Researcher: The target is a gamma-glutamylcyclotransferase AIG2-like domain-containing protein from Deferribacter: MLIDKLFVYGLLKKGYPNYSLIEPYIITSIDAYTFGSLYMINDKHPAYIKSGNNKIEGTLYFISNTKIIFKILDYIEQGYKREVTTVYDKDNNEYLAWIYTYLGNLKDAKLLPEGKFTKKYL

The starting nanobody, numbered sequentially, is: QVQLQESGGGLVQAGGSLRLSCAVSGSTSSIVLIGWYRQAPGKQREFVASILGNGELVYRDSVKGRFTISRDNAKNTVYLQMNSLKPEDTAVYYCNAGANHPVLARVLINYWGQGTQVTVSS

Modelled complex:
Amino acid sequence: MLIDKLFVYGLLKKGYPNYSLIEPYIITSIDAYTFGSLYMINDKHPAYIKSGNNKIEGTLYFISNTKIIFKILDYIEQGYKREVTTVYDKDNNEYLAWIYTYLGNLKDAKLLPEGKFTKKYL
Amino acid sequence: QVQLQESGGGLVQAGGSLRLSCAVSGSTSSIVLIGWYRQAPGKQREFVASILGNGELVYRDSVKGRFTISRDNAKNTVYLQMNSLKPEDTAVYYCNAGANHPVLARVLINYWGQGTQVTVSS
């Protein structure tokens, strides 16, 4: 099954520092959410963990040339695993999408209870 | 800072070859990927080829076997050897680099050259 959707919750969001890396591949985007837990690692970068029931806000990208961009992103997102999850739009329509799940330890991580990474953390 | 300067573009007949060069200067050790994109009039900029920091080469399917990306570290130059050129390869070719931000973890700074025109006549 080809999955041509990517849910982003951090630096790849539009208006965030790494957006330009993915922008040539974006067909369209919508606001979306998924469930789990969102942390800040060392006050520097966000980390999604699949366990938990917090609403995690982000962007669902519909992307082209998935083989190319995921090879690049998998290289860039060291310490993360790309896996499939269910995401929802504002009307609760379901989509299957890729997400980068953090693989490191949470020893010094701080939970983001609102489930939302914003520019204030930059 | 990183600066990118393309050269080697021009007019060539179908079936011909060109070698594009991207001279890289500035904080070159911060670069974690470098490559080529192209844009034809009225079209979205599209990926051509890249060298990842681990040495892996990535190509757009339509150029595999015809184009070769390479790097000369002594000259700080990235090359795109383009063989068996077709009219559909006509575009402005841009060198692109992603570099580690000197302070912010996991932030990449995206750099673009000014572009070099490649025109393939039938």
């Amino acid at each position: 099954m080809l999955i041509d959707k990517l849910f982003v919750y951090g630096l790849l969001k539009k208006g965030y520092p790494n957006y330009s890396l993915i922008e040539p591949y974006i067909i369209t985007s919508i606001d979306a959410y998924t469930f789990g837990s969102l942390y800040m690692i060392n006050d520097k970068h966000p980390a999604y963990i699949k366990s938990g029931n917090n609403k995690i806000e982000g962007t669902l990208y519909f992307i082209s040339n998935t083989k190319i961009i995921f090879k690049i992103l998998d290289y860039i997102e060291q310490g993360y695993k790309r896996e499939v999850t269910t995401v929802y739009d504002k009307d609760n329509n379901e989509y299957l999408a890729w997400i980068y799940t953090y693989l490191g330890n949470l020893k010094d991580a701080k939970l983001l209870p609102e489930g939302k990474f914003t520019k204030k953390y930059l | 800072q990183v600066q990118l300067q393309e050269s080697g573009g021009g007019l060539v007949q179908a079936g011909g070859s060109l070698r594009l060069s991207c001279a890289v200067s500035g904080s070159t050790s911060s670069i974690v990927l470098i490559g080529w994109y192209r844009q034809a009039p009225g079209k979205q900029r599209e990926f051509v080829a890249s060298i990842l920091g681990n040495g892996e080469l990535v190509y757009r399917d339509s150029v595999k076997g015809r184009f070769t990306i390479s790097r000369d570290n002594a000259k700080n130059t990235v090359y795109l050897q383009m063989n068996s050129l077709k009219p559909e390869d006509t575009a402005v070719y841009y060198c692109n680099a992603g570099a580690n931000h000197p302070v912010l973890a996991r932030v990449l700074i995206n750099y673009w050259g000014q572009g070099t025109q490649v025109t393939v006549s039938s």

Modeller: All structures and binding effects here are computed, not measured.

Researcher: Assume E56G/V103G/N110A were introduced into the nanobody. Is binding predicted to drop?

Modeller: No, it's predicted to stay level. Glu56 in CDR2 gives up its salt bridge to target Lys71, although the binder's Leu57 gains a backbone hydrogen bond there. In CDR3, Ala110 loses the hydrogen bond to target Ser20, and position 103 has no stable contact either way. The lost bonds seem dispensable or compensated. The starting design remains the current lead.

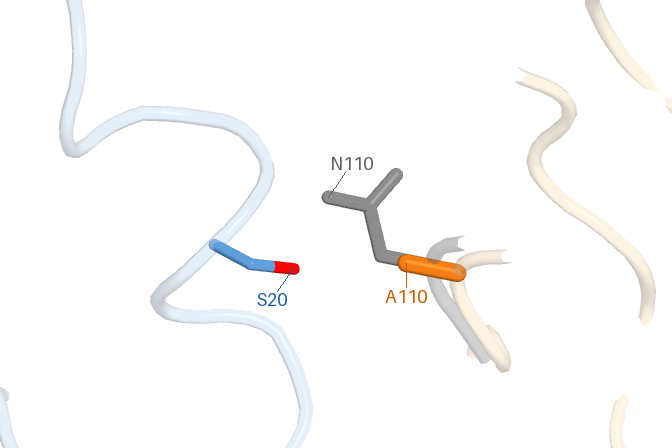
N110A beside target Ser20, with the old side chain gray, the new one orange and the target blue. Here and below, any dashes link polar atoms that lie close in one sampled model; only those that persist from model to model count as bonds in the text.

Researcher: Describe the change in predicted affinity resulting from G53E.

Modeller: Predicted affinity falls sharply. Gly53 in CDR2 hydrogen-bonds through its backbone to Tyr75, on a target helix, whereas Glu53 only grazes that residue. The lost bond and a charge with no partner may both be costly. Glycine stays.

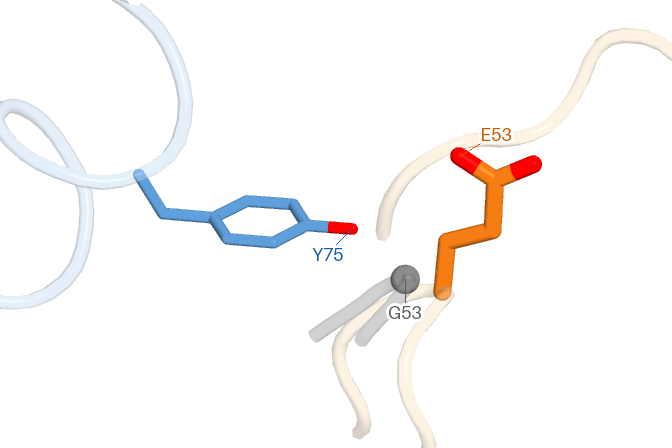
G53E with target Tyr75.

Researcher: Would the G53S/V58I variant be expected to bind less well than the current lead?

Modeller: No, it's predicted to bind better, and becomes the current lead. Ser53 hydrogen-bonds to target Tyr75, and neighbouring Asn54 adds a backbone bond to it. Ile58, also in CDR2, keeps valine's packing against target Ile68 and Lys71 with a larger hydrophobic side chain. The binder's Leu33 also reaches target Ile72. Either substitution could be responsible.

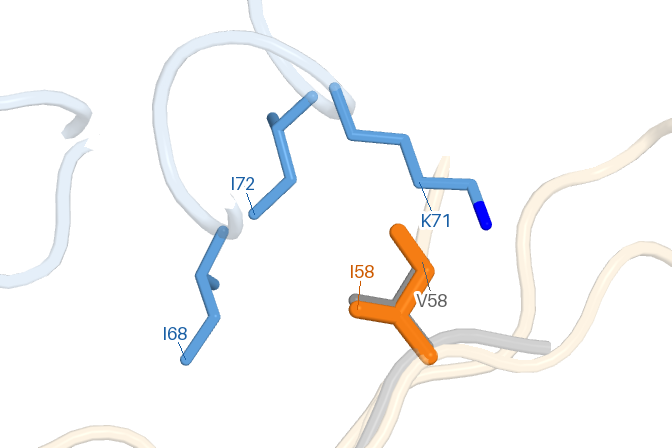
V58I with target Ile68, Lys71 and Ile72.

Researcher: Say whether E56T/L104R/N110E hurts or helps predicted binding.

Modeller: It helps, and all three are carried forward. Thr56 drops the salt bridge to target Lys71. Arg104 in CDR3 brushes target Pro17 and Leu122, where leucine had no lasting contact, and Glu110 bonds to target Ser20 as asparagine did. These contacts don't explain the gain.

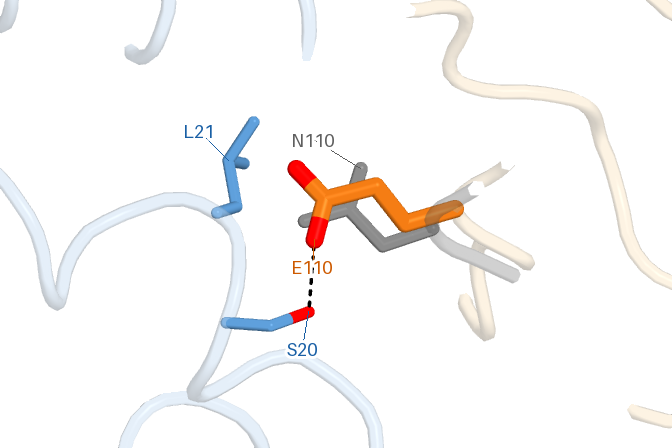
N110E with target Ser20 and Leu21.

Researcher: Is predicted binding preserved, improved or reduced following R104S/A105S?

Modeller: Reduced, so the current lead stands. Ser104 loses arginine's light touch on target Pro17 and Leu122, and Ser105 loses alanine's packing against target Lys44. Small polar side chains apparently leave this stretch of CDR3 with little to hold.

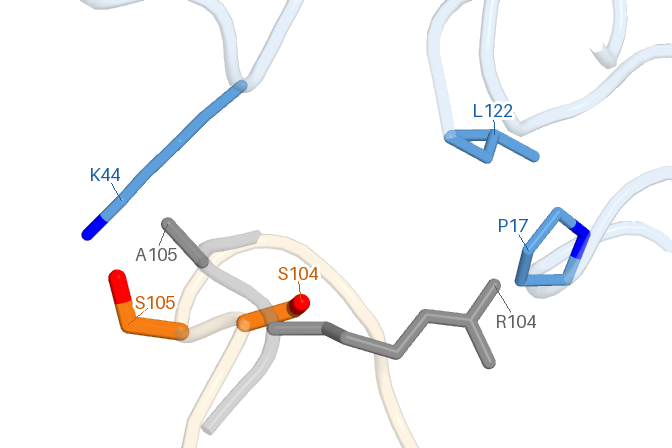
R104S/A105S with target Pro17, Lys44 and Leu122.

Researcher: Assume G98Y were introduced. Is binding predicted to drop?

Modeller: No, it's predicted to rise. Gly98 in CDR3 makes no steady contact, but tyrosine packs against target Ser20 and Leu21 and hydrogen-bonds to the Ser20 backbone. The binder's Leu33 now meets Leu21 too. The ring probably fills unused space beside this helix while supplying a polar group. This lone substitution gives the new current lead.

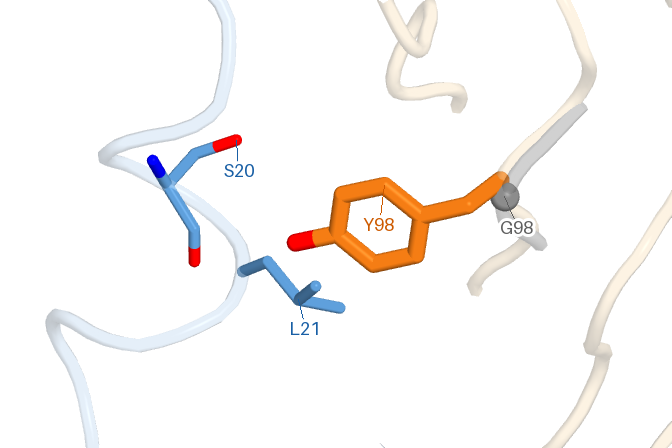
G98Y with target Ser20 and Leu21.

Researcher: What happens to predicted affinity with T56L/R106L/V107F?

Modeller: It falls, and the variant is set aside. In CDR3, Leu106 retains arginine's backbone bond to target Asn18 and its packing on His45 and Tyr80, but cannot hydrogen-bond to the Gln78 backbone. Phe107 extends valine's contact with target Pro17 to Leu11 and Leu122, while Leu56 loses a faint contact with target Lys71. The extra hydrophobic contact may not repay the loss of arginine's polar tip.

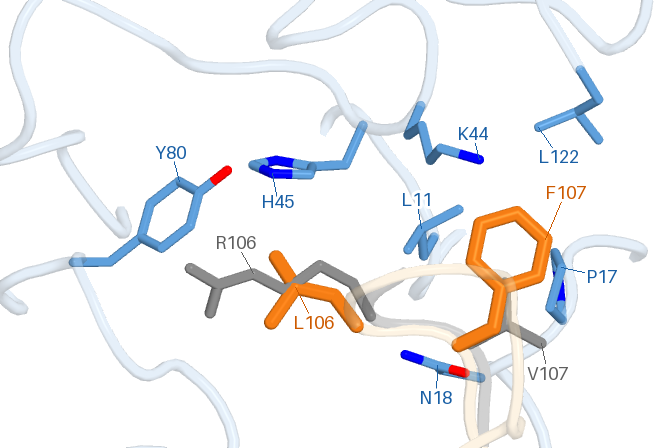
R106L/V107F with target Leu11, Pro17, Asn18, Lys44, His45, Tyr80 and Leu122.

Researcher: Would the Y59F variant be expected to bind less well than the current lead?

Modeller: No, about as well. Either ring at this CDR2 position only skims target Ile68, so the hydroxyl appears to contribute little. Tyrosine stays.

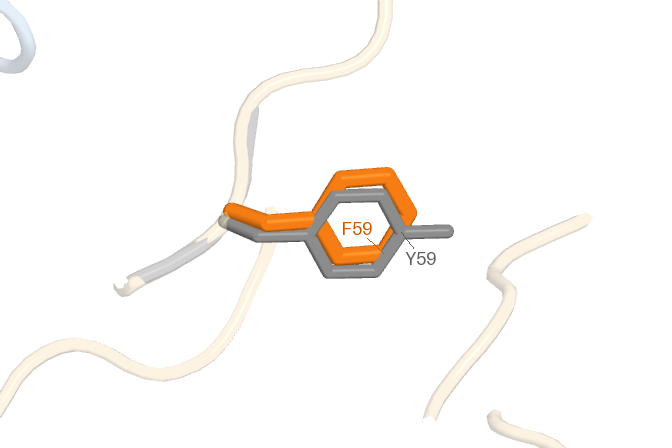
Y59F, with no target residue near enough to be drawn.

Researcher: Does S53W/A105E hurt or help predicted binding?

Modeller: Neither, so it isn't kept. Trp53 hardly meets target Tyr75, and the bonds from Ser53 and Asn54 disappear, though the binder's Val32 gains a backbone bond to that tyrosine. Glu105 keeps alanine's contact with target Lys44, adds packing on His45 and hydrogen-bonds to Asn42. Gains may offset losses, and bulk at position 53 is evidently tolerable in this combination.

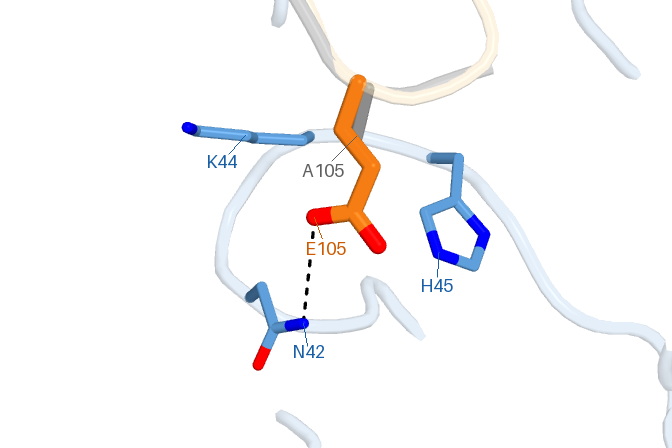
A105E with target Asn42, Lys44 and His45.

Researcher: Is predicted binding preserved, improved or reduced following V103A/L108T/E110V?

Modeller: Reduced, and the current lead stays. Thr108 in CDR3 keeps the backbone bond to target Asn18, but trades leucine's packing on Asn18 and Ile76 for Leu21. Val110 packs on target Ser20 and Leu21 without glutamate's hydrogen bond, and Ala103 loses a marginal contact with target Lys44. The binder's Tyr98 also loses its bond to Ser20. Shortening Leu108 is one plausible cause among several.

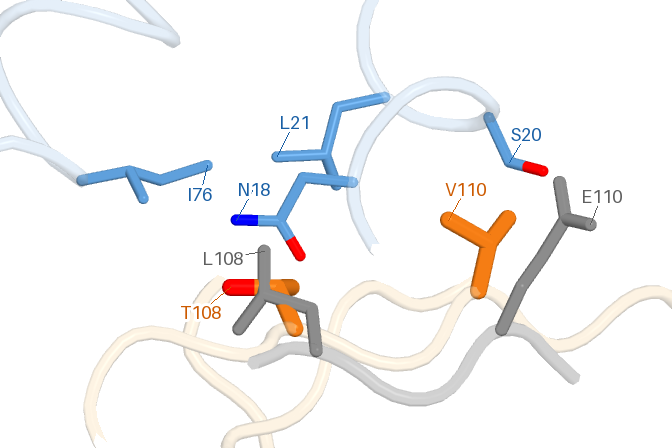
L108T/E110V with target Asn18, Ser20, Leu21 and Ile76.

Researcher: Assume L57D/L108S were introduced. Is binding predicted to drop?

Modeller: Yes, steeply, so neither is kept. Ser108 preserves the backbone bond to target Asn18 but none of leucine's packing, including that on Ile76. Asp57 in CDR2 loses a slight contact with target Lys71 and forms no salt bridge. This again suggests that position 108 needs hydrophobic bulk, although the aspartate may share the blame.

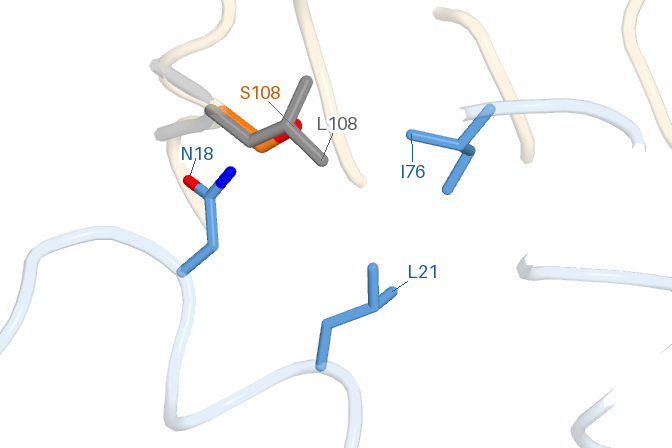
L108S with target Asn18, Leu21 and Ile76.

Researcher: Describe the change in predicted affinity resulting from S53G/T56G/E110N.

Modeller: Predicted affinity holds steady, leaving the current lead in place. Gly53 bonds to target Tyr75 through its backbone in place of serine's bond, and Asn110 takes over glutamate's bond to target Ser20. Gly56 sheds only a glancing contact with target Lys71. Keeping those hydrogen bonds may matter more than which residue supplies them.

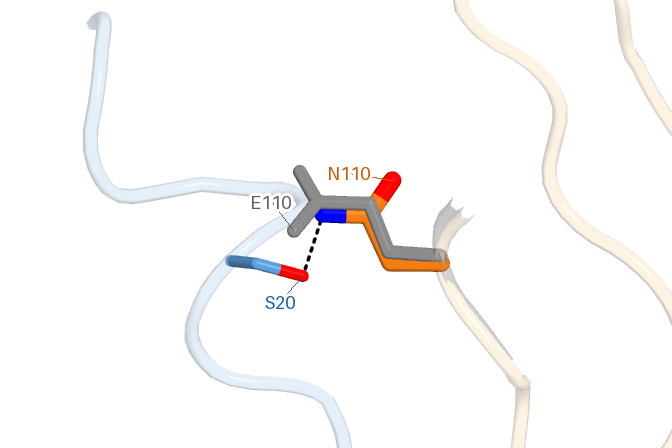
E110N with target Ser20.

Researcher: Would the S53V/Y59T/Y98R variant be expected to bind less well than the current lead?

Modeller: Yes, less well, so it's dropped. Val53 packs against target Tyr75, but the bonds from positions 53 and 54 vanish. Thr59 loses a weak contact with target Ile68. Arg98 still bonds to target Ser20 and touches Leu21, though without an aromatic ring. The binder's framework Tyr37 also loses its bond to target Tyr25, so the cost could be spread widely.

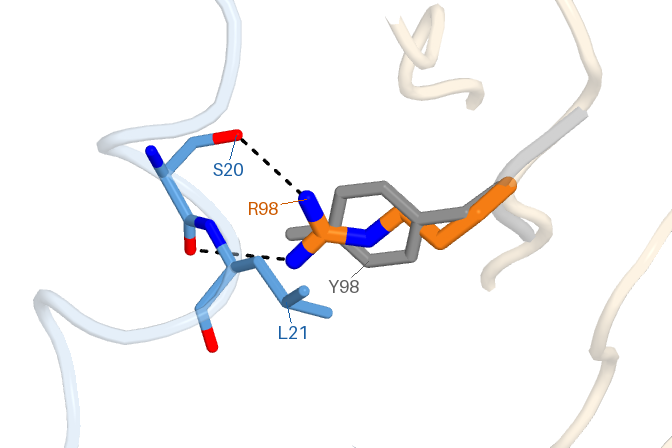
Y98R with target Ser20 and Leu21.

Researcher: Say whether L33K/Y98H hurts or helps predicted binding.

Modeller: It hurts, and the current lead is unchanged. Lys33 in CDR1 keeps leucine's contact with target Ile72 but loses Leu21, and brings a charge to a hydrophobic patch. The smaller His98 still touches target Leu21 and hydrogen-bonds to its backbone and to Ser20. The binder's Leu108 leaves target Ile76, and Tyr37 loses its bond to target Tyr25. Polar replacements seem a poor match here.

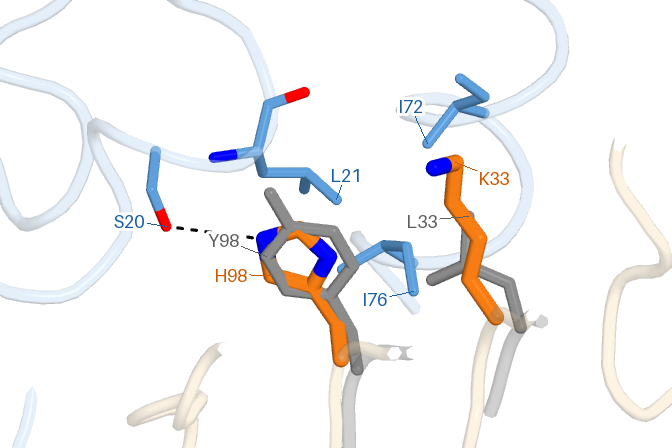
L33K/Y98H with target Ser20, Leu21, Ile72 and Ile76.

Researcher: Is predicted binding preserved, improved or reduced following L52G/I58L/R106K?

Modeller: Reduced, so these aren't carried forward. Gly52 in CDR2 gives up most of leucine's packing on target Tyr75, and Leu58 shifts from target Ile68 to Ile72 while keeping Lys71. Lys106 maintains arginine's bonds to target Asn18 and Gln78 and its contact with His45, but misses Tyr80. Poorer coverage of the two tyrosines is a possible explanation.

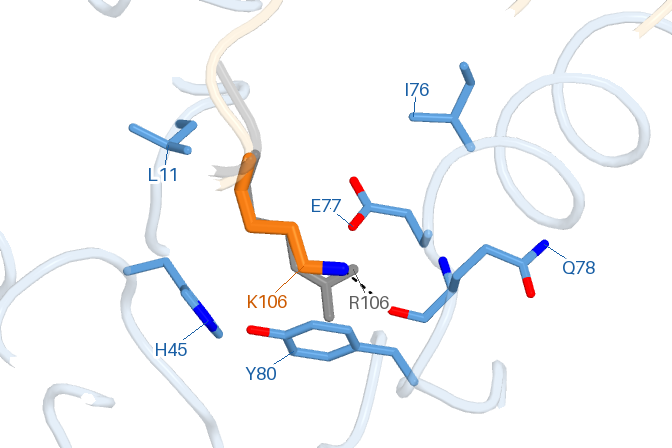
R106K with target Leu11, His45, Ile76, Glu77, Gln78 and Tyr80.

Researcher: Which design is best overall?

Modeller: The one carrying G53S/E56T/V58I/G98Y/L104R/N110E, predicted to bind far better than the start: QVQLQESGGGLVQAGGSLRLSCAVSGSTSSIVLIGWYRQAPGKQREFVASILSNGTLIYRDSVKGRFTISRDNAKNTVYLQMNSLKPEDTAVYYCNAYANHPVRARVLIEYWGQGTQVTVSS

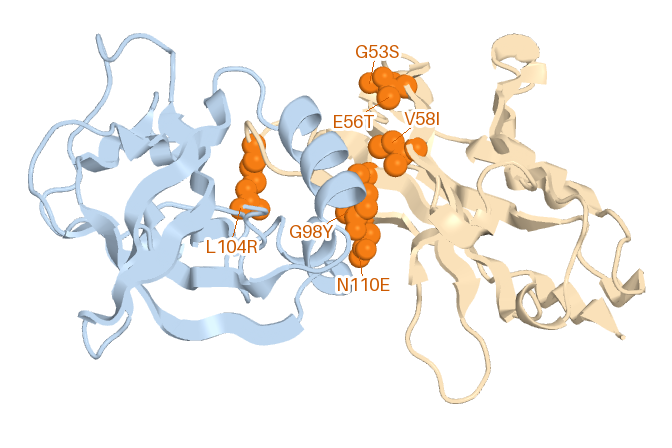
The final complex, with the target pale blue, the binder pale orange and side chains that differ from the start as orange spheres.

Researcher: What does this target want from a binder?

Modeller: The predictions favor hydrophobic side chains against its helices: binder Leu33 on Leu21 and Ile72, Leu52 on Tyr75, Ile58 on Ile68 and Lys71, and Leu108 on Ile76. Binder Tyr98, combining packing with a hydrogen bond at target Ser20 and Leu21, is the only gain traced to a single substitution.

They also favor serine or glycine at binder position 53 to bond with target Tyr75, and Arg106 spanning target Asn18, His45, Gln78 and Tyr80. Framework Tyr37 bonds to target Tyr25, and either glutamate or asparagine at 110 serves target Ser20. Position 56 needs no salt bridge, and 59 accepts phenylalanine.

The clearest thing to avoid is glutamate at 53. On evidence from combined substitutions only, the predictions also disfavor small polar residues at 108, serines at 104 and 105, lysine at 33, and replacing Tyr98 or Arg106.